Engineer: The target is a transcriptional regulator from Sphingobium, possibly just one domain of it: MTLQDYLSREGLTFTAFAALIGTKYPRTVERYAKGQQIPDRTMMLRIVDKTRSEVMPNDFYGVGHVAPDTSSSVAPSPGNSPATSPLAEETV

The starting antibody Fv, with heavy (H:) and light (L:) chains each numbered sequentially, is: VH: EVQLVESGGGLVQPGGSLRLSCAASGFTFSSYSMTWVRQAPGKGLEWVSVIWIDGETYYADSVKGRFTISRHNSKNTLFLQMNSLRAEDTAVYYCARIGYYNDLDVWGQGTTVTVSS VL: DIQMTQSPSSLSASVGDRVTITCRASQSVDNLLNWYQQKPGKAPKLLIFAAKRLETGAPSRFSGSGSGTDFTLTISSLQPEDFATYYCQQVLNPDAWTFGQGTKLEIK

The predicted pose of the binder on its target:
């Protein structure tokens, strides 16, 4: 799913998500969510981690995913996501 | 089944060194950021250090330059190297797992460090 | 650093009482506030994260409220196992995650 759809579903502000990924700059998160900037490797790893792999690198390129503002019900295609992302799922 | 177990605490003189270990089991260790939190006798909780999933580290001002957090992902182990120890470093040291909201969702039982002449 | 001040520092209550504990941040922490329970000789245990979200396995009598600077932990009907020390923690500033000083809840 897109970062914008994730933030909306979870009720997370840009300020709150910036803190979750360890940046002081909510505007950077805003640029990520609006497709104005692609996260670098470090930020991408943290985004995948903090979103439990629901937001993946392909979601920033518009690959395998459509309609970023209202279509959180559309799952990204697994074949388009990089396999190098850390597993973010908690097992208890 | 998710567990964190600290070890390496003990009695040490001021200026000495200790290395704490935290053994993780029951989850994919390499997928989580990790932290150390300490509690002096009869006092509250104090955050010490964090290592993010990408390996970047941060320290509380009280320990910068003296403590080093590290991890060995293939051995499921978190470390805290403590140098130039001081009396105020006397505490129970907990390792903790960082959840998706920067919550500390799993804690070890702690290891005690006593810095005394 | 963001200072976290808990009120009260201690309180006495009876089983069945409704208890409220407050936490005030020196500046806004958005909703990035956690609550922990610690019993004597034990490690802390997460109760509430993101100000209001109940941790899996935590009793439903615990609830969190607030955002920004003012936060409240509520125990709707106190049980014998709830006598402990409670800590809030802010996680907004990645360089300095600070805890409140704690609130000790004792049997009246």
């Amino acid at each position: 799913m897109t970062l914008q759809d994730y933030l909306s579903r979870e009720g997370l502000t840009f300020t709150a998500f910036a803190a979750l990924i360890g940046t002081k700059y909510p505007r950077t998160v805003e640029r990520y969510a609006k497709g104005q900037q692609i996260p670098d490797r470090t930020m991408m790893l943290r985004i995948v981690d903090k979103t439990r792999s629901e937001v993946m690198p392909n979601d920033f390129y518009g690959v395998g995913h459509v309609a970023p503002d209202t279509s959180s019900s559309v799952a990204p295609s697994p074949g388009n996501s990089p396999a190098t992302s850390p597993l973010a799922e908690e097992t208890v | 089944e998710v567990q964190l177990v600290e070890s390496g605490g003990g009695l040490v003189q001021p200026g000495g060194s200790l290395r704490l270990s935290c053994a993780a089991s029951g989850f994919t260790f390499s997928s989580y950021s990790m932290t150390w939190v300490r509690q002096a006798p009869g006092k509250g909780l104090e955050w010490v250090s964090v290592i993010w999933i990408d390996g970047e580290t941060y320290y509380a001002d009280s320990v910068k330059g003296r403590f080093t957090i590290s991890r060995h992902n293939s051995k499921n182990t978190l470390f805290l190297q403590m140098n130039s120890l001081r009396a105020e470093d006397t505490a129970v040291y907990y390792c903790a797992r960082i959840g998706y909201y920067n919550d500390l969702d799993v804690w070890g039982q702690g290891t005690t460090v006593t810095v005394s002449s | 650093d963001i200072q976290m001040t808990q009120s009260p520092s201690s309180l006495s209550a009876s089983v069945g009482d409704r208890v409220t504990i407050t936490c005030r941040a020196s500046q806004s922490v958005d909703n990035l506030l956690n609550w922990y329970q610690q019993k004597p000789g034990k490690a802390p245990k997460l109760l509430i994260f993101a100000a209001k979200r109940l941790e899996t396995g935590a009793p439903s009598r615990f609830s969190g409220s607030g955002s920004g600077t003012d936060f409240t932990l509520t125990i709707s009907s106190l049980q014998p196992e709830d006598f402990a020390t409670y800590y809030c923690q802010q996680v907004l500033n990645p360089d300095a995650w600070t805890f409140g000083q704690g609130t000790k809840l004792e049997i009246k």

Analyst: All structures and binding outcomes here come from a structure prediction model, and none is an assay measurement.

Engineer: The first candidate is L:D30E, in CDR-L1. The aspartate hydrogen-bonds to the target's Thr13 and rests against Ala16. What happens?

Analyst: The substitution is expected to enhance affinity, so it enters the baseline. Glutamate keeps the hydrogen bond and lies against Thr13 and Thr15 instead of Ala16. Its extra methylene probably lets it settle along the threonines.

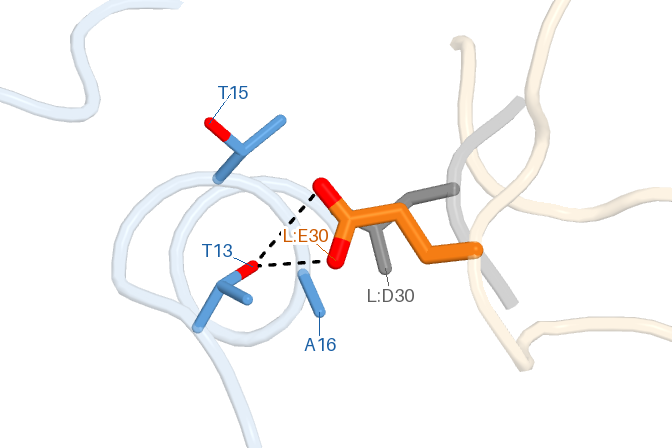
L:D30E near Thr13, Thr15 and Ala16, with the old side chain gray, the new one orange and target residues blue. The close-ups each come from a single predicted structure, whose polar contacts are dashed; a bond that most other predictions lack is treated as absent in the text.

Engineer: What about H:D54L/H:Y101D? In CDR-H2, H:Asp54 touches Thr42 and forms a salt bridge with Arg46. In CDR-H3, H:Tyr101 hydrogen-bonds to Glu10 and covers Leu12 and Leu20.

Analyst: This candidate is far less likely to bind, by the model, which cannot place it reliably. Leucine cannot pair with arginine, and aspartate would bring negative charge toward Glu10 and the leucines. Either could be responsible.

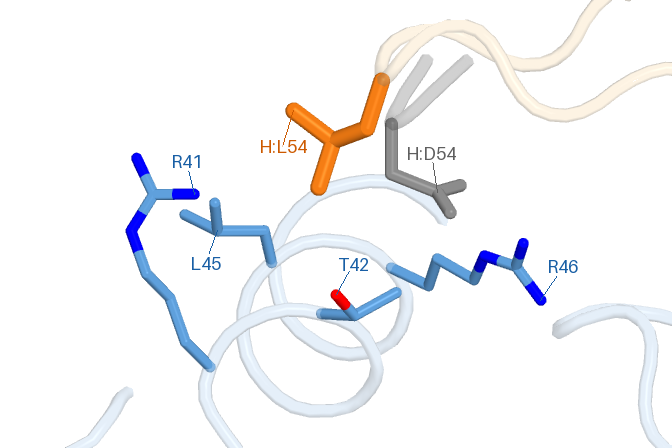
H:D54L with target Arg41, Thr42, Leu45 and Arg46.

Engineer: Next is H:S33T/L:N31K. H:Ser33 in CDR-H1 has no lasting target contact, while L:Asn31 in CDR-L1 grazes Gly11, Leu12 and Ala16.

Analyst: The pair is expected to enhance affinity, and both join the baseline. H:Thr33 still makes no steady contact. L:Lys31 hydrogen-bonds to the Glu10 backbone and leans on Leu12. Lysine's reach is a plausible explanation, though the threonine may contribute indirectly.

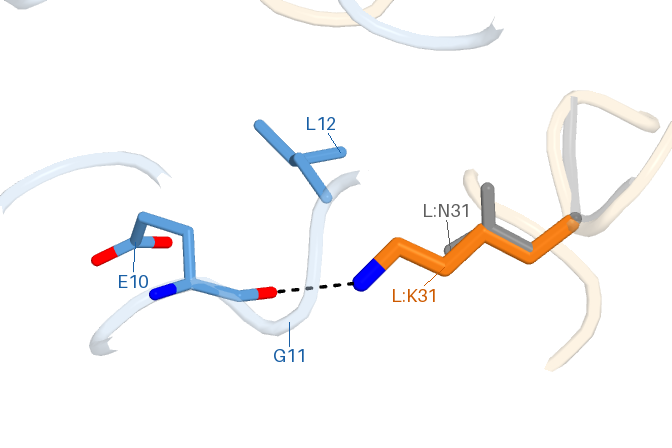
L:N31K with target Glu10, Gly11 and Leu12, the old binder overlaid on the new pose.

Engineer: And H:Y100S/H:N102Y, both in CDR-H3? H:Tyr100 lies across Asp49, Lys50 and Arg52. H:Asn102 touches Leu20 and hydrogen-bonds to Lys50 and the Ala19 backbone.

Analyst: By the model, it is less likely to bind. H:Ser100 touches Lys50 and bonds to its backbone, but loses Asp49 and Arg52. H:Tyr102 keeps only Leu20. The cost could come from lost ring packing at 100, lost hydrogen bonds at 102, or both.

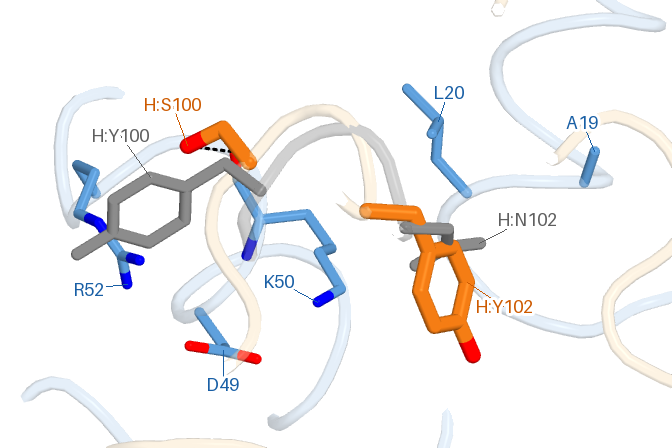
H:Y100S/H:N102Y with target Ala19, Leu20, Asp49, Lys50 and Arg52.

Engineer: How does H:N102P/L:K31N fare? It replaces the asparagine linking Ala19 and Lys50, and the lysine that meets Glu10 and Leu12.

Analyst: It is expected to reduce affinity sharply, and no dependable pose emerges. Proline lacks hydrogen-bond donors and restricts the backbone. It is the likelier cause, since earlier designs tolerate L:Asn31, but this pair cannot settle that.

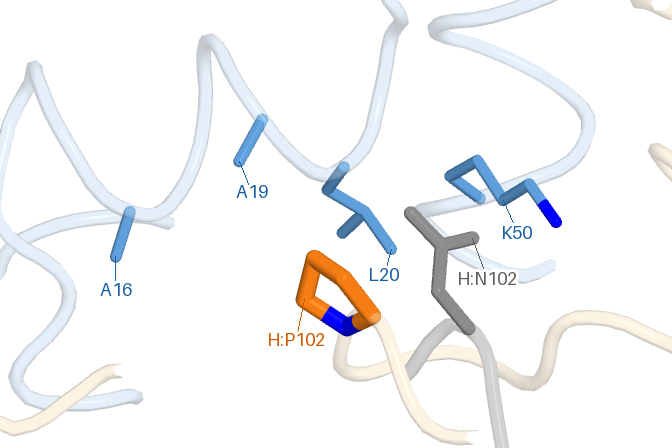
H:N102P with target Ala16, Ala19, Leu20 and Lys50.

Engineer: Consider H:S31G/L:P94D. H:Ser31 in CDR-H1 only brushes Asp49, and L:Pro94 in CDR-L3 sits against Gly22.

Analyst: Predicted affinity is about the same, so the baseline stays. H:Gly31 still brushes Asp49, while L:Asp94 trades Gly22 for a faint touch on Thr23. Both positions seem peripheral.

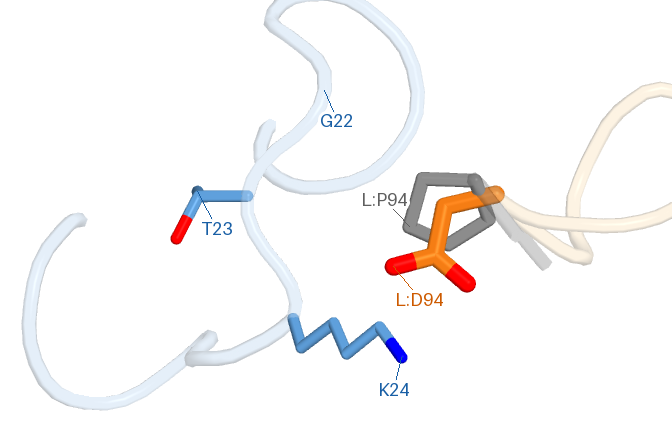
L:P94D with target Gly22, Thr23 and Lys24.

Engineer: What of H:N102P/L:L92F? H:Asn102 has its contacts with Ala19, Leu20 and Lys50, and L:Leu92 in CDR-L3 rests on Thr15.

Analyst: The model makes binding much less likely and gives no trustworthy arrangement. Proline is the common factor with the earlier pair, so this says little about phenylalanine.

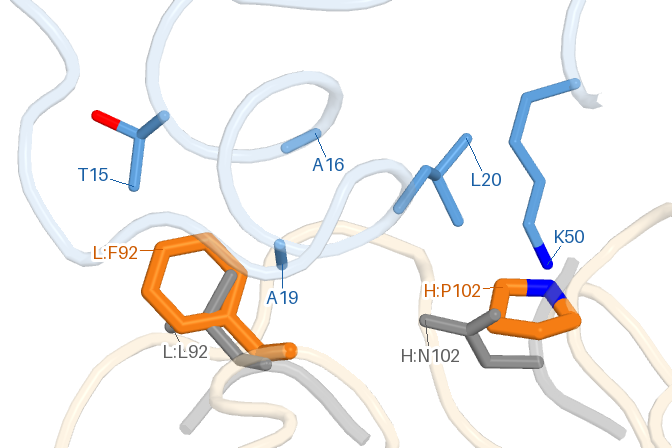
H:N102P/L:L92F overlaid on the earlier pose, with target Thr15, Ala16, Ala19, Leu20 and Lys50.

Engineer: Then H:Y58Q/H:N102E. H:Tyr58 in CDR-H2 lightly touches Gly22 and Arg46, and H:Asn102 bonds to Ala19 and Lys50.

Analyst: A large drop in affinity is expected. H:Gln58 has no steady contact. H:Glu102 keeps Leu20 and forms a salt bridge with Lys50, but loses the Ala19 bond. Glutamate may be too long here, or the tyrosine may support its loop more than its light contacts suggest.

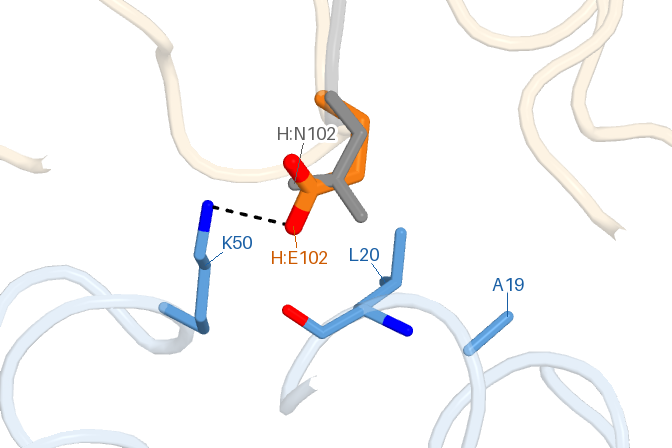
H:N102E with target Ala19, Leu20 and Lys50.

Engineer: How about H:D54E/H:N102D? The original residues meet Thr42 and Arg46, and Ala19, Leu20 and Lys50, respectively.

Analyst: It is about as likely to bind, by the model, and is not adopted. The pose shifts, with H:Glu54 retaining Thr42 and its Arg46 salt bridge. H:Asp102 keeps Leu20 and pairs with Lys50, without the Ala19 bond. That bond therefore seems dispensable here, perhaps because aspartate preserves asparagine's size and adds a charge pair.

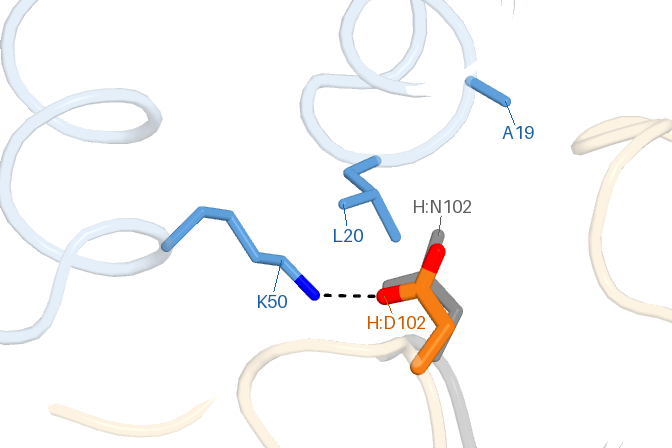
H:N102D with target Ala19, Leu20 and Lys50.

Engineer: Next comes H:W52E/L:P94A. H:Trp52 in CDR-H2 spreads over Leu20, Ile21, Gly22 and Arg46, and L:Pro94 touches Gly22.

Analyst: These substitutions are expected to reduce affinity. H:Glu52 touches only Arg46, and L:Ala94 has no persistent contact. Losing the broad indole ring is the likelier explanation, given the earlier tolerance at L:Pro94.

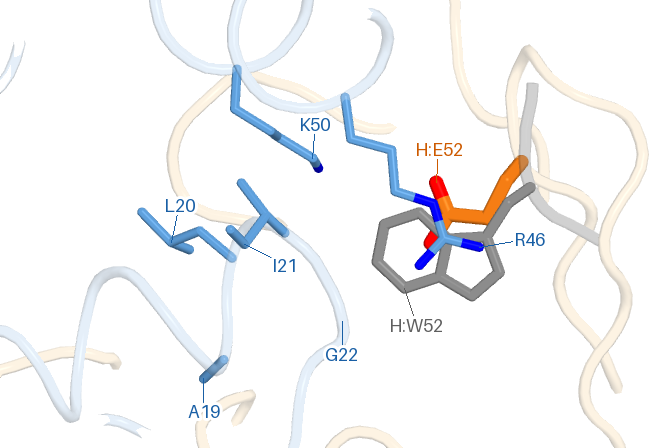
H:W52E with target Ala19, Leu20, Ile21, Gly22, Arg46 and Lys50.

Engineer: And H:I53L/L:L92I? H:Ile53 in CDR-H2 lies against Leu45 and Asp49, and L:Leu92 against Thr15.

Analyst: This candidate is more likely to bind, by the model, and becomes the baseline. H:Leu53 keeps Asp49 but not Leu45, while L:Ile92 stays on Thr15. The contacts don't explain the gain, and neither substitution can be credited separately.

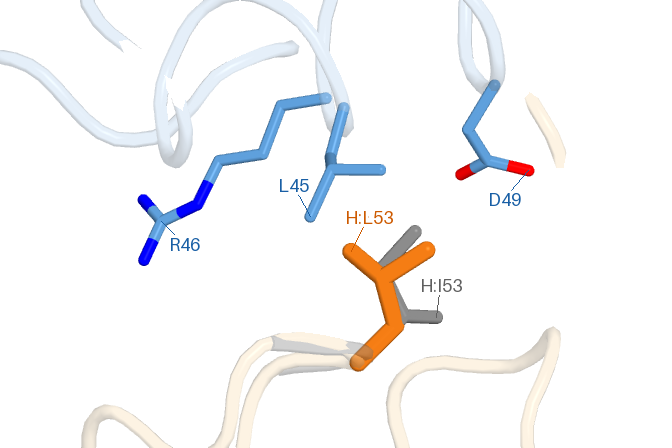
H:I53L with target Leu45, Arg46 and Asp49.

Engineer: What does H:W52E do alone, replacing the ring over Leu20, Ile21, Gly22 and Arg46?

Analyst: On this baseline it is expected to reduce affinity greatly. Again only the Arg46 contact survives. A flexible, charged side chain apparently cannot replace the ring on this largely nonpolar patch, even beside an arginine.

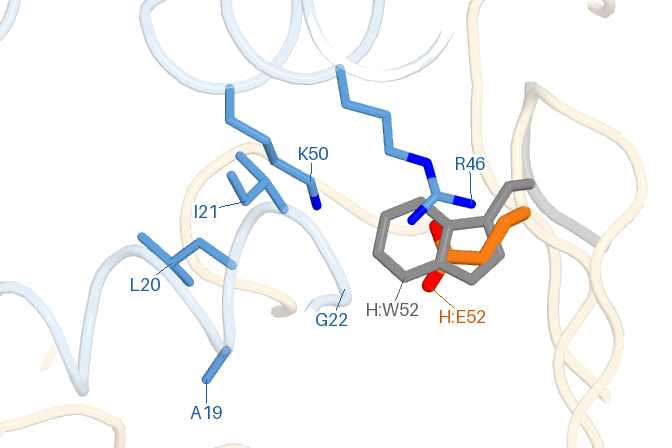
H:W52E with target Ala19, Leu20, Ile21, Gly22, Arg46 and Lys50.

Engineer: Now H:D54E/L:E30S. H:Asp54 meets Thr42 and Arg46, while L:Glu30 lies against Thr13 and hydrogen-bonds to it.

Analyst: Binding is less likely, by the model. H:Glu54 preserves both contacts, whereas L:Ser30 loses the hydrogen bond and merely skims Thr13 and Ala16. Serine is probably too short, although a cost from H:Glu54 cannot be excluded.

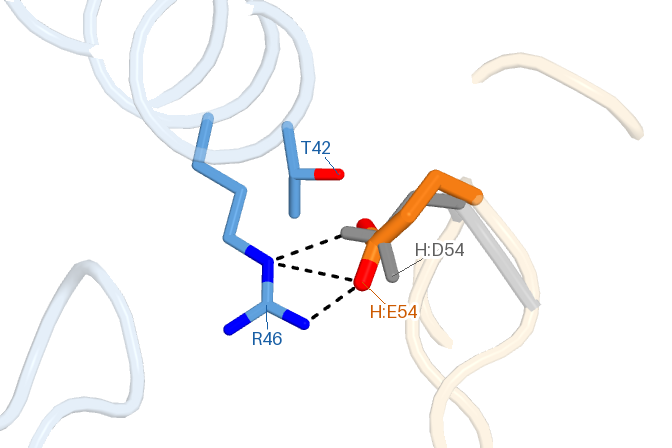
H:D54E with target Thr42 and Arg46, the old binder overlaid on the new pose.

Engineer: What about L:I92V/L:P94S, in CDR-L3? These residues sit on Thr15 and Gly22, respectively.

Analyst: No real change in affinity is expected, and the baseline holds. L:Val92 touches Ala19 instead, L:Ser94 only grazes Gly22, and L:Glu30 picks up Ala16. The small gains and losses may cancel.

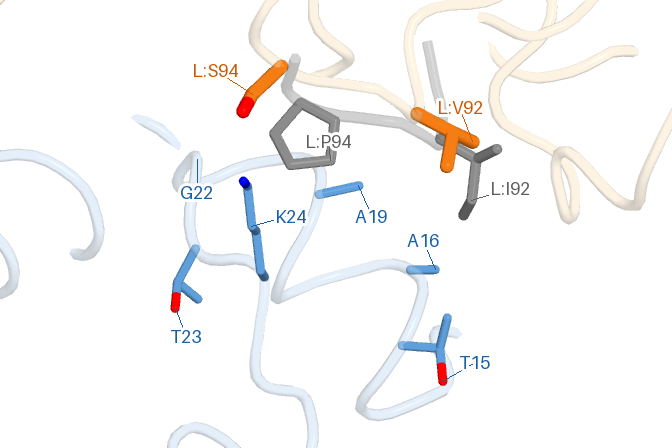
L:I92V/L:P94S with target Thr15, Ala16, Ala19, Gly22, Thr23 and Lys24.

Engineer: And L:I92T by itself, at that Thr15 contact?

Analyst: The model finds it about equally likely to bind, so isoleucine stays. Threonine just brushes Ala19, and L:Glu30 again gains Ala16. Nonpolar contact with Thr15 appears to be optional.

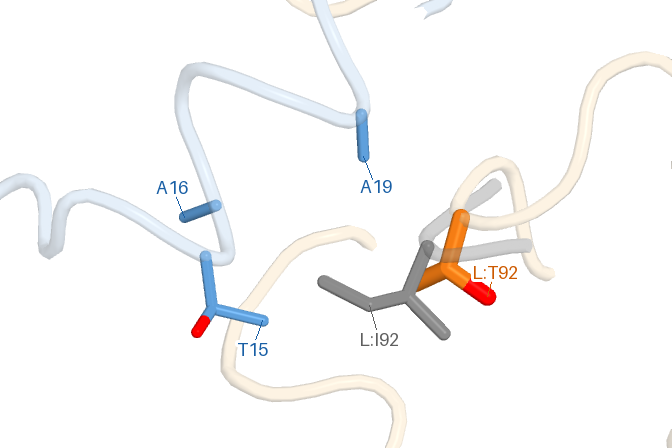
L:I92T with target Thr15, Ala16 and Ala19.

Engineer: Take H:L53V/H:G99P. H:Leu53 rests on Asp49, and the backbone of H:Gly99 in CDR-H3 hydrogen-bonds to Lys50.

Analyst: Affinity is expected to fall steeply. H:Val53 hardly reaches Arg46 and Asp49, while H:Pro99 keeps the backbone bond. Thinner packing may contribute, and proline could strain a loop shaped around glycine, but the effects cannot be separated.

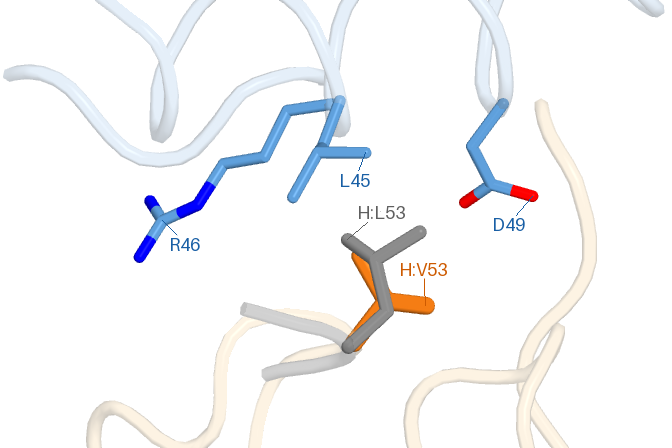
H:L53V with target Leu45, Arg46 and Asp49.

Engineer: What does H:N102P do on its own, in place of the asparagine touching Ala19, Leu20 and Lys50?

Analyst: It is far less likely to bind, by the model, with no reliable pose. Proline alone is thus enough to upset the prediction, probably by removing polar contacts and constraining CDR-H3.

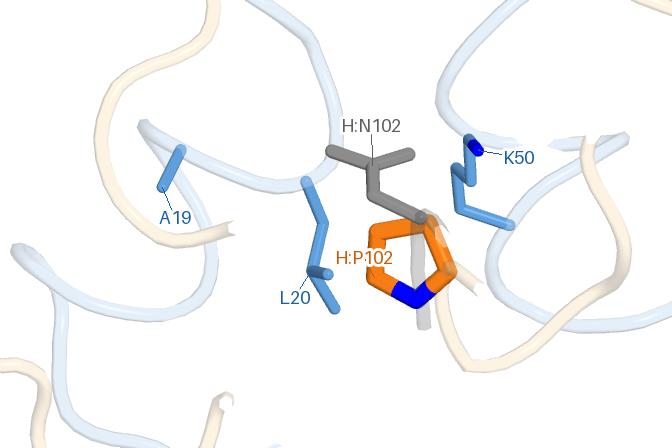
H:N102P overlaid on the earlier pose, with target Ala19, Leu20 and Lys50.

Engineer: How does H:W52Y/H:Y101F fare? H:Trp52 covers Leu20, Ile21, Gly22 and Arg46. H:Tyr101 bonds to Glu10 and touches Leu12 and Leu20.

Analyst: The pair is expected to reduce affinity. H:Tyr52 loses Leu20, and H:Phe101 keeps only Leu12. H:Glu56 now lies against Arg46 and H:Tyr58 bonds to the Gly22 backbone, but these apparently do not compensate. The smaller ring and the missing hydroxyl could each matter.

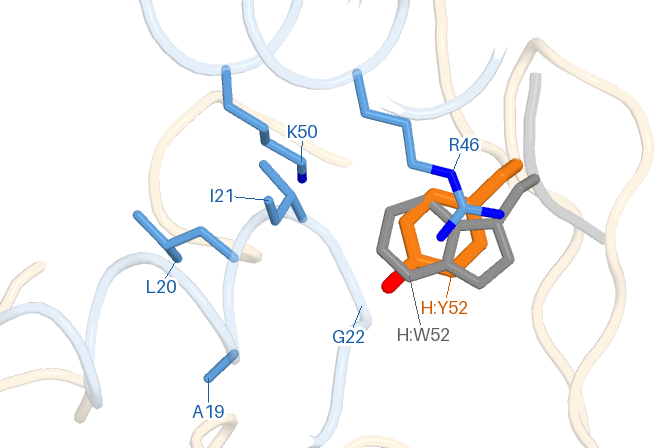
H:W52Y with target Ala19, Leu20, Ile21, Gly22, Arg46 and Lys50.

Engineer: Which design is best overall?

Analyst: The baseline carrying H:S33T/H:I53L/L:D30E/L:N31K/L:L92I. By the model, it is far more likely to bind than the start, and its interface is confidently placed. Its sequence is: VH: EVQLVESGGGLVQPGGSLRLSCAASGFTFSSYTMTWVRQAPGKGLEWVSVIWLDGETYYADSVKGRFTISRHNSKNTLFLQMNSLRAEDTAVYYCARIGYYNDLDVWGQGTTVTVSS VL: DIQMTQSPSSLSASVGDRVTITCRASQSVEKLLNWYQQKPGKAPKLLIFAAKRLETGAPSRFSGSGSGTDFTLTISSLQPEDFATYYCQQVINPDAWTFGQGTKLEIK

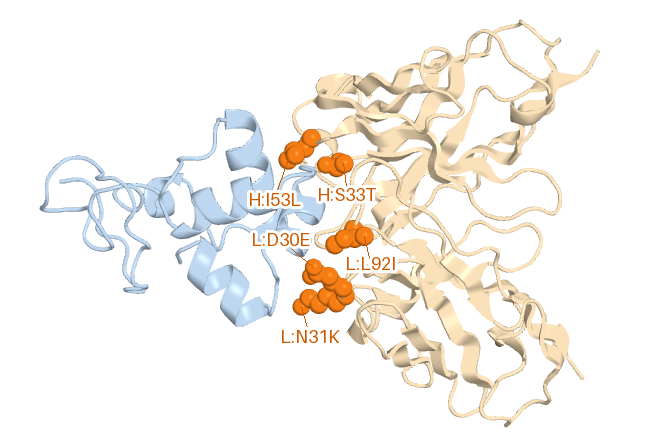
The final complex, with the target pale blue, the binder pale orange and side chains that differ from the start as orange spheres.

Engineer: So what does this target want from a binder?

Analyst: The predictions favor aromatic cover around the helical Leu20. H:Trp52 spans Leu20 through Gly22 and Arg46, while H:Tyr101 covers Leu12 and Leu20 and offers its hydroxyl to Glu10. Nearby, they favor a short polar residue at H:102 facing Lys50, with H:Tyr100, H:Gly99 and H:Leu53 along Asp49 and Lys50, although those three change only in pairs.

Around this core, the modelled interface pairs opposite charges: H:Asp54 and H:Glu56 with Arg46, L:Asp95 with Lys24, and L:Arg53 with Glu10, despite the like-charged Arg52 nearby. In CDR-L1, the predictions favor reach, with L:Glu30 bonding to Thr13 and L:Lys31 to the Glu10 backbone. L:Ile92 and L:Pro94 tolerate some variation.

The clearest things to avoid are glutamate at H:52 and proline at H:102. Paired substitutions also argue against shrinking the interface aromatics, shortening L:Glu30, lengthening H:Asn102 or removing the acid facing Arg46.